How does a binder grip a surface where greasy side chains sit among charges and open backbone groups? It has to cover the nonpolar patches while giving partners to the polar atoms it cuts off from water. That is the problem posed by this site on a DUF3052 domain-containing protein from a Candidatus Saccharibacteria bacterium.

The target sequence: MARYSDKSLVNKLGLKTDMTSMFLHAPDEYYEALGIPVQLSDVKQYEFMHAFFTDKSRMAKEAPILVRNLADKGMLWISWPKKSAQKIVPSDITEQDLRDIFLPLGVVDIKVCAVTDVWSGLKFTWRKK

The starting binder, a nanobody: QVQLVESGGGLVQAGGSLRLSCAASGRSILFLRVGWFRQAQGKEREFVATIEGLSGDTYYTNSVKGRFTISRDDATNTVYLQMNSLKPEDTAIYYCAARPLLTLKVSFPEKDYDYWGQGTQVTVSS

Co-folded model of the target and the binder:
């Protein structure tokens, strides 16, 4: 019973089963690794959001909407391809681009991790007063 | 579950205009790809236009570019198709379709849309 890795992604992300959640643009392997059903939530504010991007301009367009729908104590995870994975998933996004786009919207990054072998993740929360 | 209700179809003379509406419920259109398809009698259903929820990016089939405009109203959770300079060949049943933005997919085949309205008839007389 060495299945510890099957639970590590939800723990790594801080995802709980009772959270209102939104998942956007993710690769199929993310949903497989997550290991829980993804359901449509009909809410205005999400306790957990995770969006994946490969295109900087698209990320910039969507970021204000993501942050506007982030609950007061919510977690916003943004993922982009690792530099080592550029041959597999080409991207013009750097980690600094995430900060340049999201910090002006009133959130701050608090954690970085590998989400999969291909994708990095940066966790944002609302800036404290 | 997402539900879609089309309206605004009808009979119009060639060169005229119509505005189709697609009222969505069950999820904000900000988190859906919403598109229009059409099916003429005896033909297969074909892609017309789509709007991405988050980015607002729009895409059109070549035969309608410059004549049709897809748009949305977030407050009413409604997507519109403004059809100008209508031609008899635009005669069809028009369907609203939607999919969640769960995966990063850039193609717009009919099979990629999960939710469908019942359709609204547009008839363009010569």
């Amino acid at each position: 019973m060495a299945r510890y890795s099957d639970k590590s992604l939800v723990n790594k992300l801080g995802l709980k089963t009772d959270m209102t959640s939104m998942f956007l643009h993710a690769p199929d392997e993310y949903y497989e690794a997550l290991g829980i059903p993804v359901q449509l939530s009909d809410v205005k504010q999400y306790e957990f959001m995770h969006a994946f991007f490969t295109d900087k301009s698209r990320m910039a367009k969507e970021a204000p909407i993501l942050v506007r729908n982030l609950a007061d104590k919510g977690m916003l995870w943004i993922s982009w391809p690792k530099k080592s994975a550029q041959k597999i998933v080409p991207s013009d996004i750097t980690e600094q681009d995430l900060r340049d786009i999201f910090l002006p919207l009133g959130v701050v990054d608090i954690k970085v991790c590998a989400v999969t072998d291909v994708w990095s993740g940066l966790k944002f929360t609302w800036r404290k007063k | 579950q997402v539900q879609l209700v089309e309206s605004g179809g009808g009979l119009v003379q060639a060169g005229g205009s119509l505005r189709l509406s697609c009222a969505a419920s069950g999820r904000s259109i900000l988190f859906l790809r919403v598109g229009w398809f059409r099916q003429a009698q005896g033909k297969e259903r074909e892609f017309v236009a789509t709007i991405e929820g988050l980015s607002g990016d729009t895409y059109y089939t070549n035969s309608v570019k410059g004549r049709f405009t897809i748009s949305r109203d977030d407050a009413t959770n409604t997507v519109y198709l403004q059809m100008n300079s209508l031609k008899p060949e635009d005669t069809a049943i028009y369907y609203c379709a939607a999919r969640p933005l769960l995966t990063l997919k850039v193609s717009f085949p009919e099979k990629d849309y999960d939710y469908w309205g019942q359709g609204t008839q547009v008839t363009v007389s010569s």

Every structure and outcome here is computed, and nothing is measured. Residues are numbered sequentially along each chain, not by an antibody scheme. Each step mutates the baseline, the best design so far.

At the outset, the binder's CDR1 loop lies over target residues M22, L24 and L40, CDR2 meets the helix carrying R58, K61 and E62, and CDR3 runs along the loop at H25.

For the F31V variant, predicted affinity declines sharply. In CDR1, F31 rests against the target's M22, L24, Y46 and N69, whereas the valine version finds no reliable binding pose. Valine is probably too short to span the patch that the ring covers.

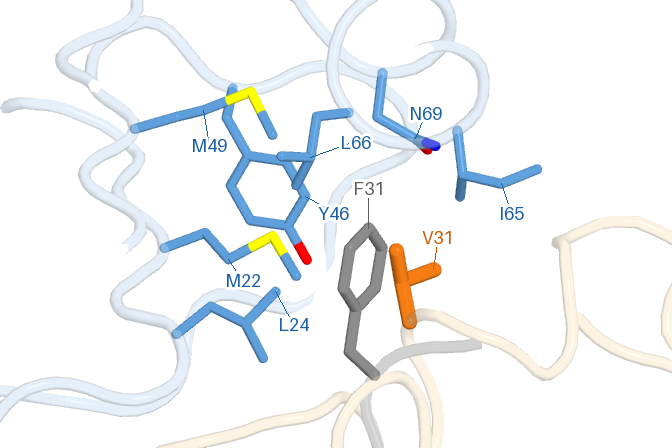
F31V near target M22, L24, Y46 and N69, with the old side chain gray, the new one orange and target residues blue. These views use one predicted model apiece and draw its polar contacts as dashes; the text goes by what most predictions agree on, which may be fewer bonds.

Next comes T103I, and modelled binding is greatly diminished by it. This CDR3 threonine only grazes the target's H25, A26, D28 and Y31, yet with isoleucine the binder cannot be placed with confidence. Such light contacts do not explain so large a loss.

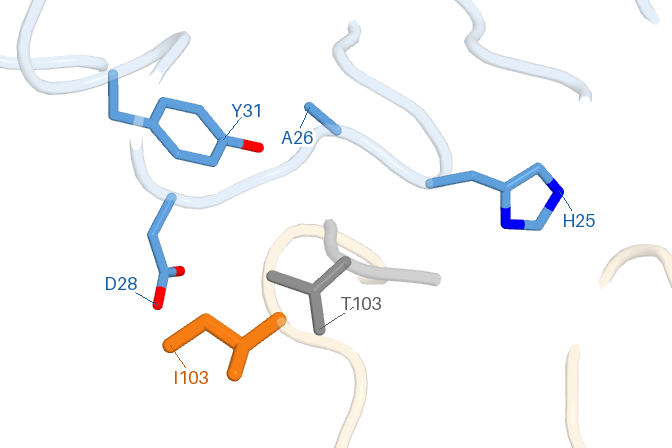
T103I beside target H25, A26, D28 and Y31.

For F31T, E52A and T103Y together, the computed call is much weaker binding than the baseline, with no dependable pose. The step removes the ring that covers target M22 and L24, deletes the CDR2 salt bridge to target R58, and adds bulk near target Y31. Any of these could contribute.

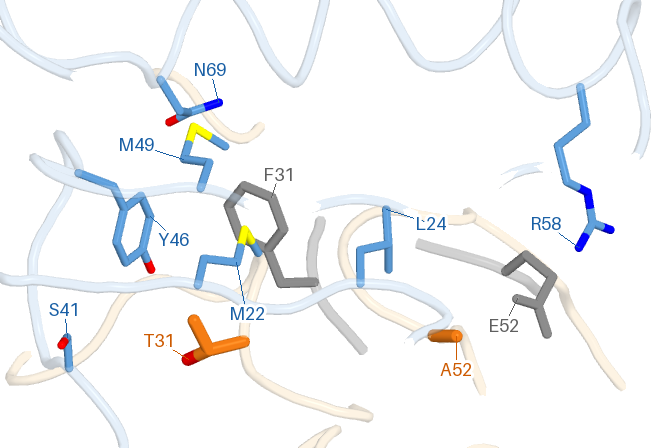
F31T and E52A with target M22, L24, Y46 and R58.

L101I is expected to weaken binding severely. In CDR3, L101 touches the target's L24 and H25 and forms a backbone-to-backbone hydrogen bond with H25. The variant yields no convincing complex. Isoleucine is just as greasy, but it branches right next to the main chain, which may disturb that pairing.

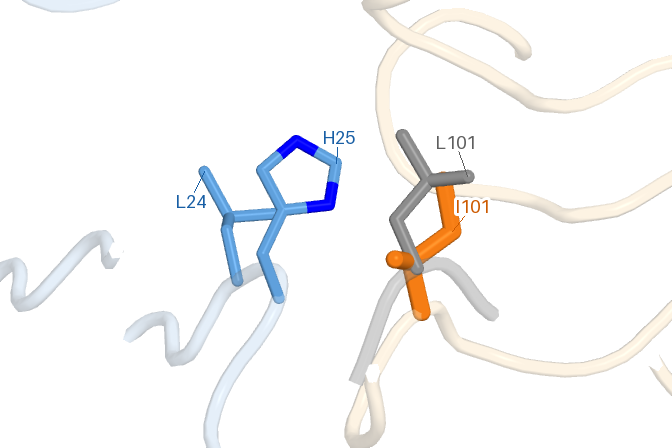
L101I next to target L24 and H25.

With R27M in place, the binder is predicted to bind better, and this becomes the baseline. Both side chains lie against the target's M22 and L40 from CDR1. Methionine plausibly suits these nonpolar partners because it offers a flexible chain without arginine's charge. The gain comes even though the binder's E52 now sits near a like charge, target E62.

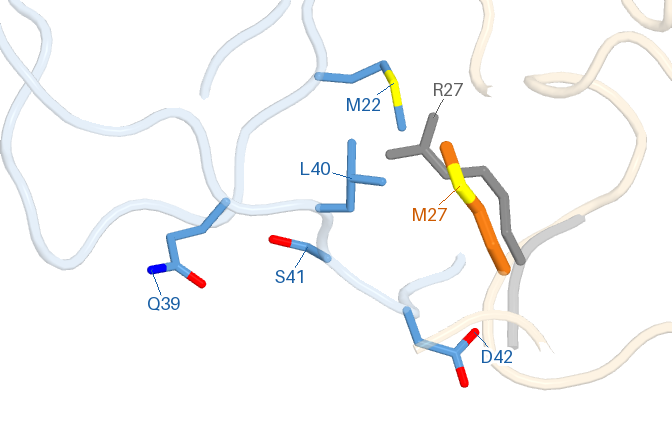
R27M with target M22, L40 and D42.

For the P100L variant, predicted affinity improves, and the mutation is kept. Proline and leucine both contact target L40 from CDR3, but leucine may cover it more fully or let the loop relax. The close approach of binder E52 to target E62 also disappears, which could help.

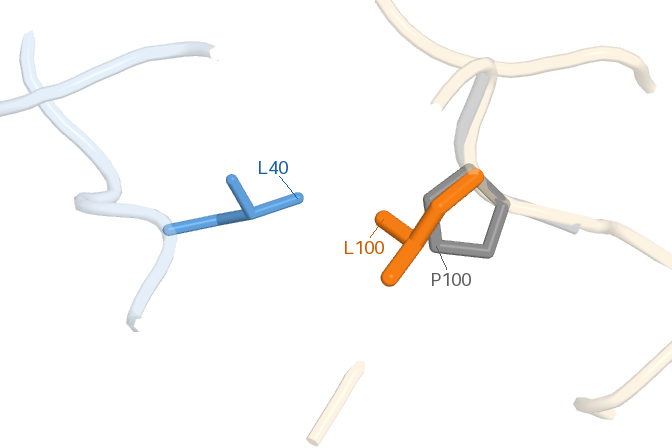
P100L beside target L40.

The next step combines F31Y, E52N and L54Y, and modelled binding is greatly diminished. In the baseline, F31 reaches a largely nonpolar target patch including M22 and M49, E52 pairs with target R58, and CDR2's L54 nestles among target L24, H25, E62, I65 and L66. No trustworthy pose remains. Buried hydroxyls, crowding and the missing charge are all possible causes.

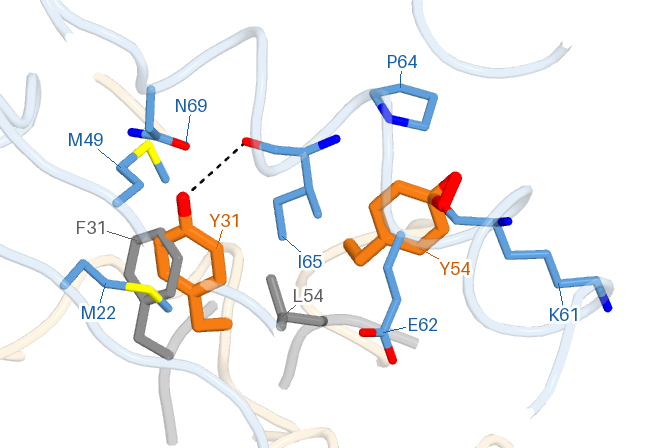
F31Y and L54Y among target M22, M49, E62, I65 and N69.

For L54I, L100F and L102F, the computed call is far weaker binding, and the docking becomes uncertain. Binder L54 faces the target helix, L100 meets target L40, and L102 contacts target F23, Y31 and L40. Two new rings around L40 might crowd each other, but the step cannot separate that from the reshaping at position 54.

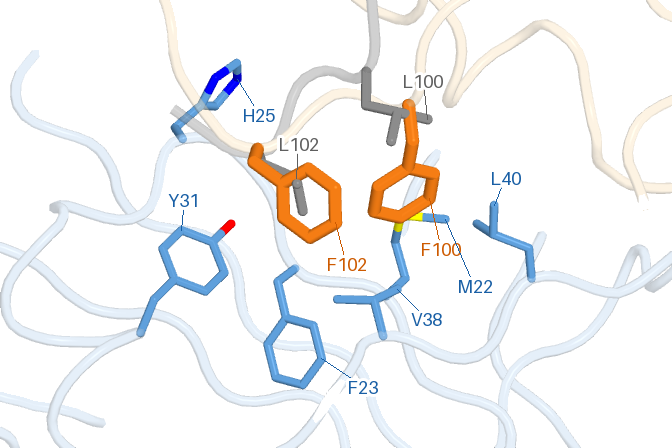
L100F and L102F near target F23, Y31, V38 and L40.

G26I is expected to weaken binding substantially. The CDR1 glycine hardly reaches target D42, while isoleucine presses against it, a poor chemical match. Elsewhere, binder E52 loses its salt bridge to target R58, and L101 and L102 lose their packing against target H25 and Y31, respectively. The added bulk may shift the whole binder.

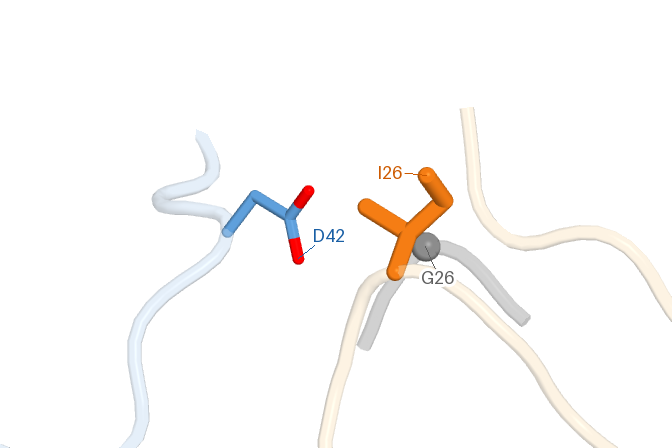
G26I beside target D42.

With L102M in place, the binder is predicted to bind about the same, so the baseline keeps leucine. Methionine preserves the backbone's hydrogen bonds to target H25, A26 and Y31, and its side chain still meets Y31 and L40. It exchanges target F23 for V38, apparently an even trade.

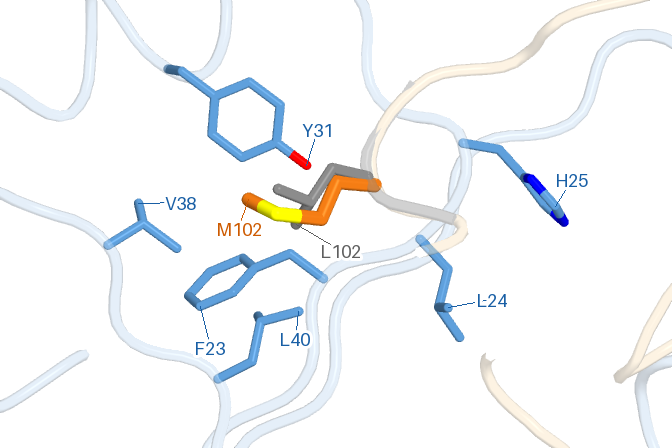
L102M among target F23, Y31, V38 and L40.

For the variant carrying L102M, L104P and P109A, predicted affinity improves, and all three CDR3 mutations join the baseline. M102 makes the same contacts as it does alone. L104 only skims target H25, A26 and R58, whereas proline settles against H25 and may stiffen the loop. Position 109 has no lasting target contact either way. Since L102M alone is neutral, the gain likely involves one or both of the others.

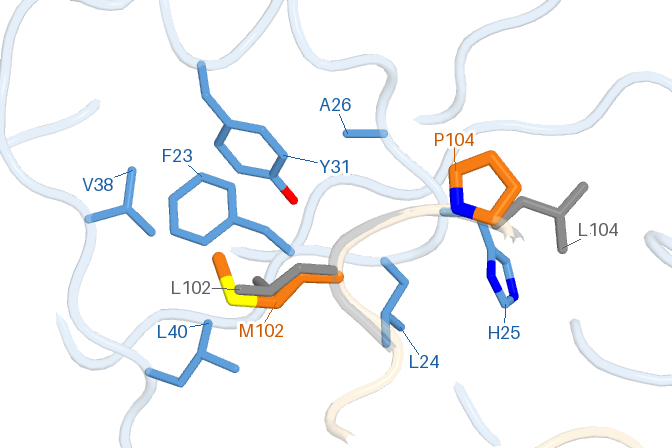
L102M and L104P with target H25, Y31, V38 and L40.

Here M27H is examined, and modelled binding is diminished by it. Histidine keeps the contact with target L40 but loses M22. Its shorter, polar ring seems unable to bridge the two as methionine and arginine do.

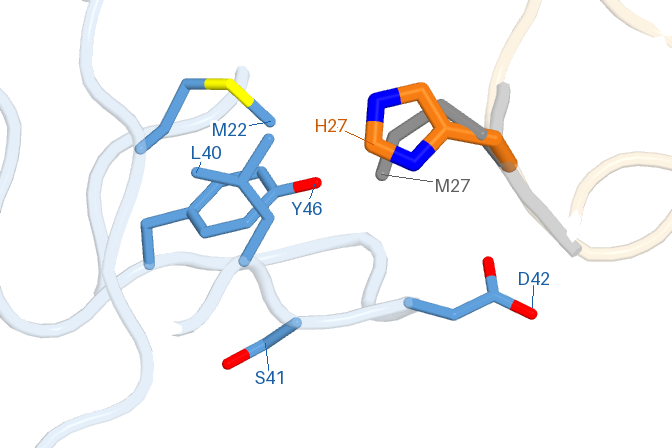
M27H near target M22, L40 and Y46.

For L100I, the computed call is weaker binding than the baseline. Both isomers touch target L40, so the contacts leave the difference unexplained. Leucine may simply fit best because it leaves the backbone less constrained than either isoleucine or proline.

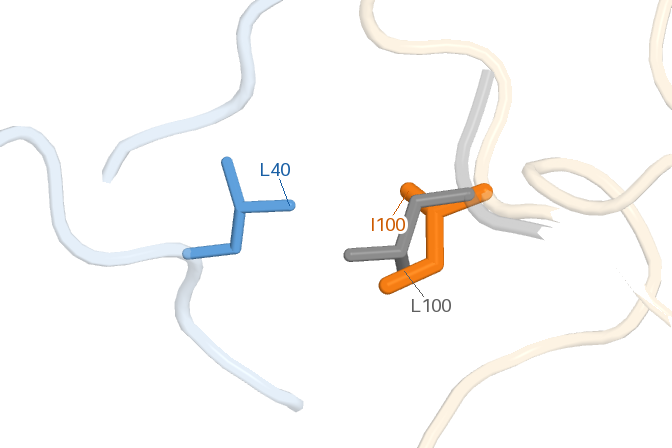
L100I next to target L40.

L30Y is expected to leave binding about as it is, and leucine stays. Either residue leans on target I65 from CDR1, which suggests there is room for a ring here but little for it to gain.

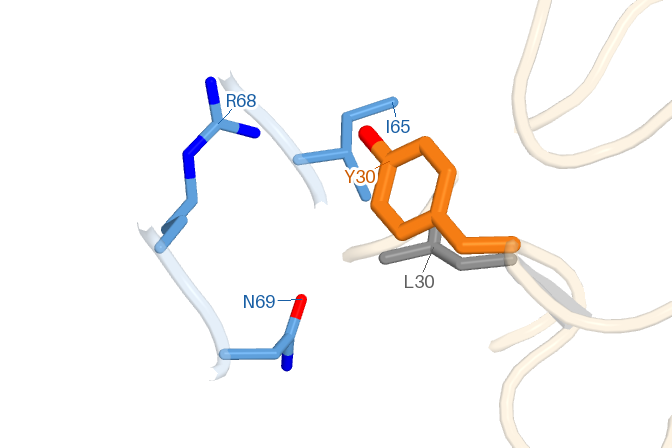
L30Y with target I65, R68 and N69.

With S28A, S55E and P104S in place, the binder is predicted to bind far worse, and no credible pose emerges. S28 in CDR1 only brushes target D42, but S55 in CDR2 sits against target E62, where a glutamate would probably be repelled. P104S also removes the ring that rests on target H25. No mutation can be singled out.

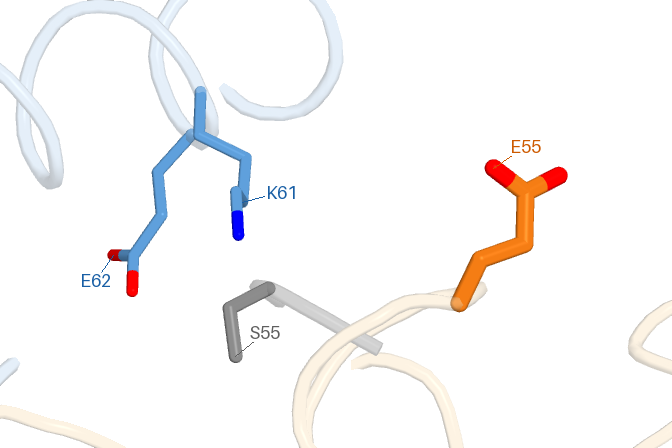
S55E near target K61 and E62, with the variant laid onto the baseline's pose.

The best design overall carries R27M, P100L, L102M, L104P and P109A. It has a confidently modelled interface and is predicted to bind far better than the start.

Its sequence: QVQLVESGGGLVQAGGSLRLSCAASGMSILFLRVGWFRQAQGKEREFVATIEGLSGDTYYTNSVKGRFTISRDDATNTVYLQMNSLKPEDTAIYYCAARLLMTPKVSFAEKDYDYWGQGTQVTVSS

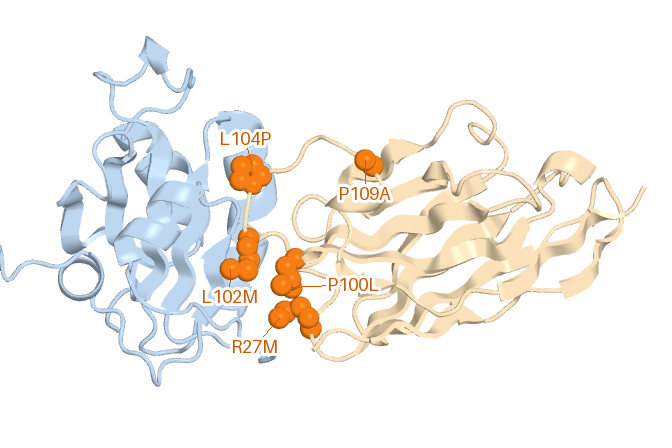
The whole final complex, with the target pale blue, the binder pale orange and side chains that differ from the start as orange spheres.

So what does this target want? The predictions favor well-fitted nonpolar side chains around a backbone anchor. That anchor is binder positions 101 and 102, hydrogen-bonded to the target's H25 and A26 loop, with leucine at 101 and either leucine or methionine at 102. Around target M22 and L40, they favor methionine at binder position 27, phenylalanine at 31 and leucine at 100. Threonine at 103 is worth keeping, and proline at 104 belongs to a favorable combination.

Along the target helix, the best model keeps binder L54 against the nonpolar residues, a small neutral S55 beside target E62, and D57 paired with target K61, though none is tested alone. Position 30 accepts leucine or tyrosine.

The clearest thing to avoid is branching next to the backbone: valine at 31 and isoleucine at 26, 100, 101 or 103 each lower predicted binding, perhaps for different reasons. Aromatic rings at 54, 100 or 102 and a negative charge at 55 are also suspect, although that evidence comes only from combined mutations.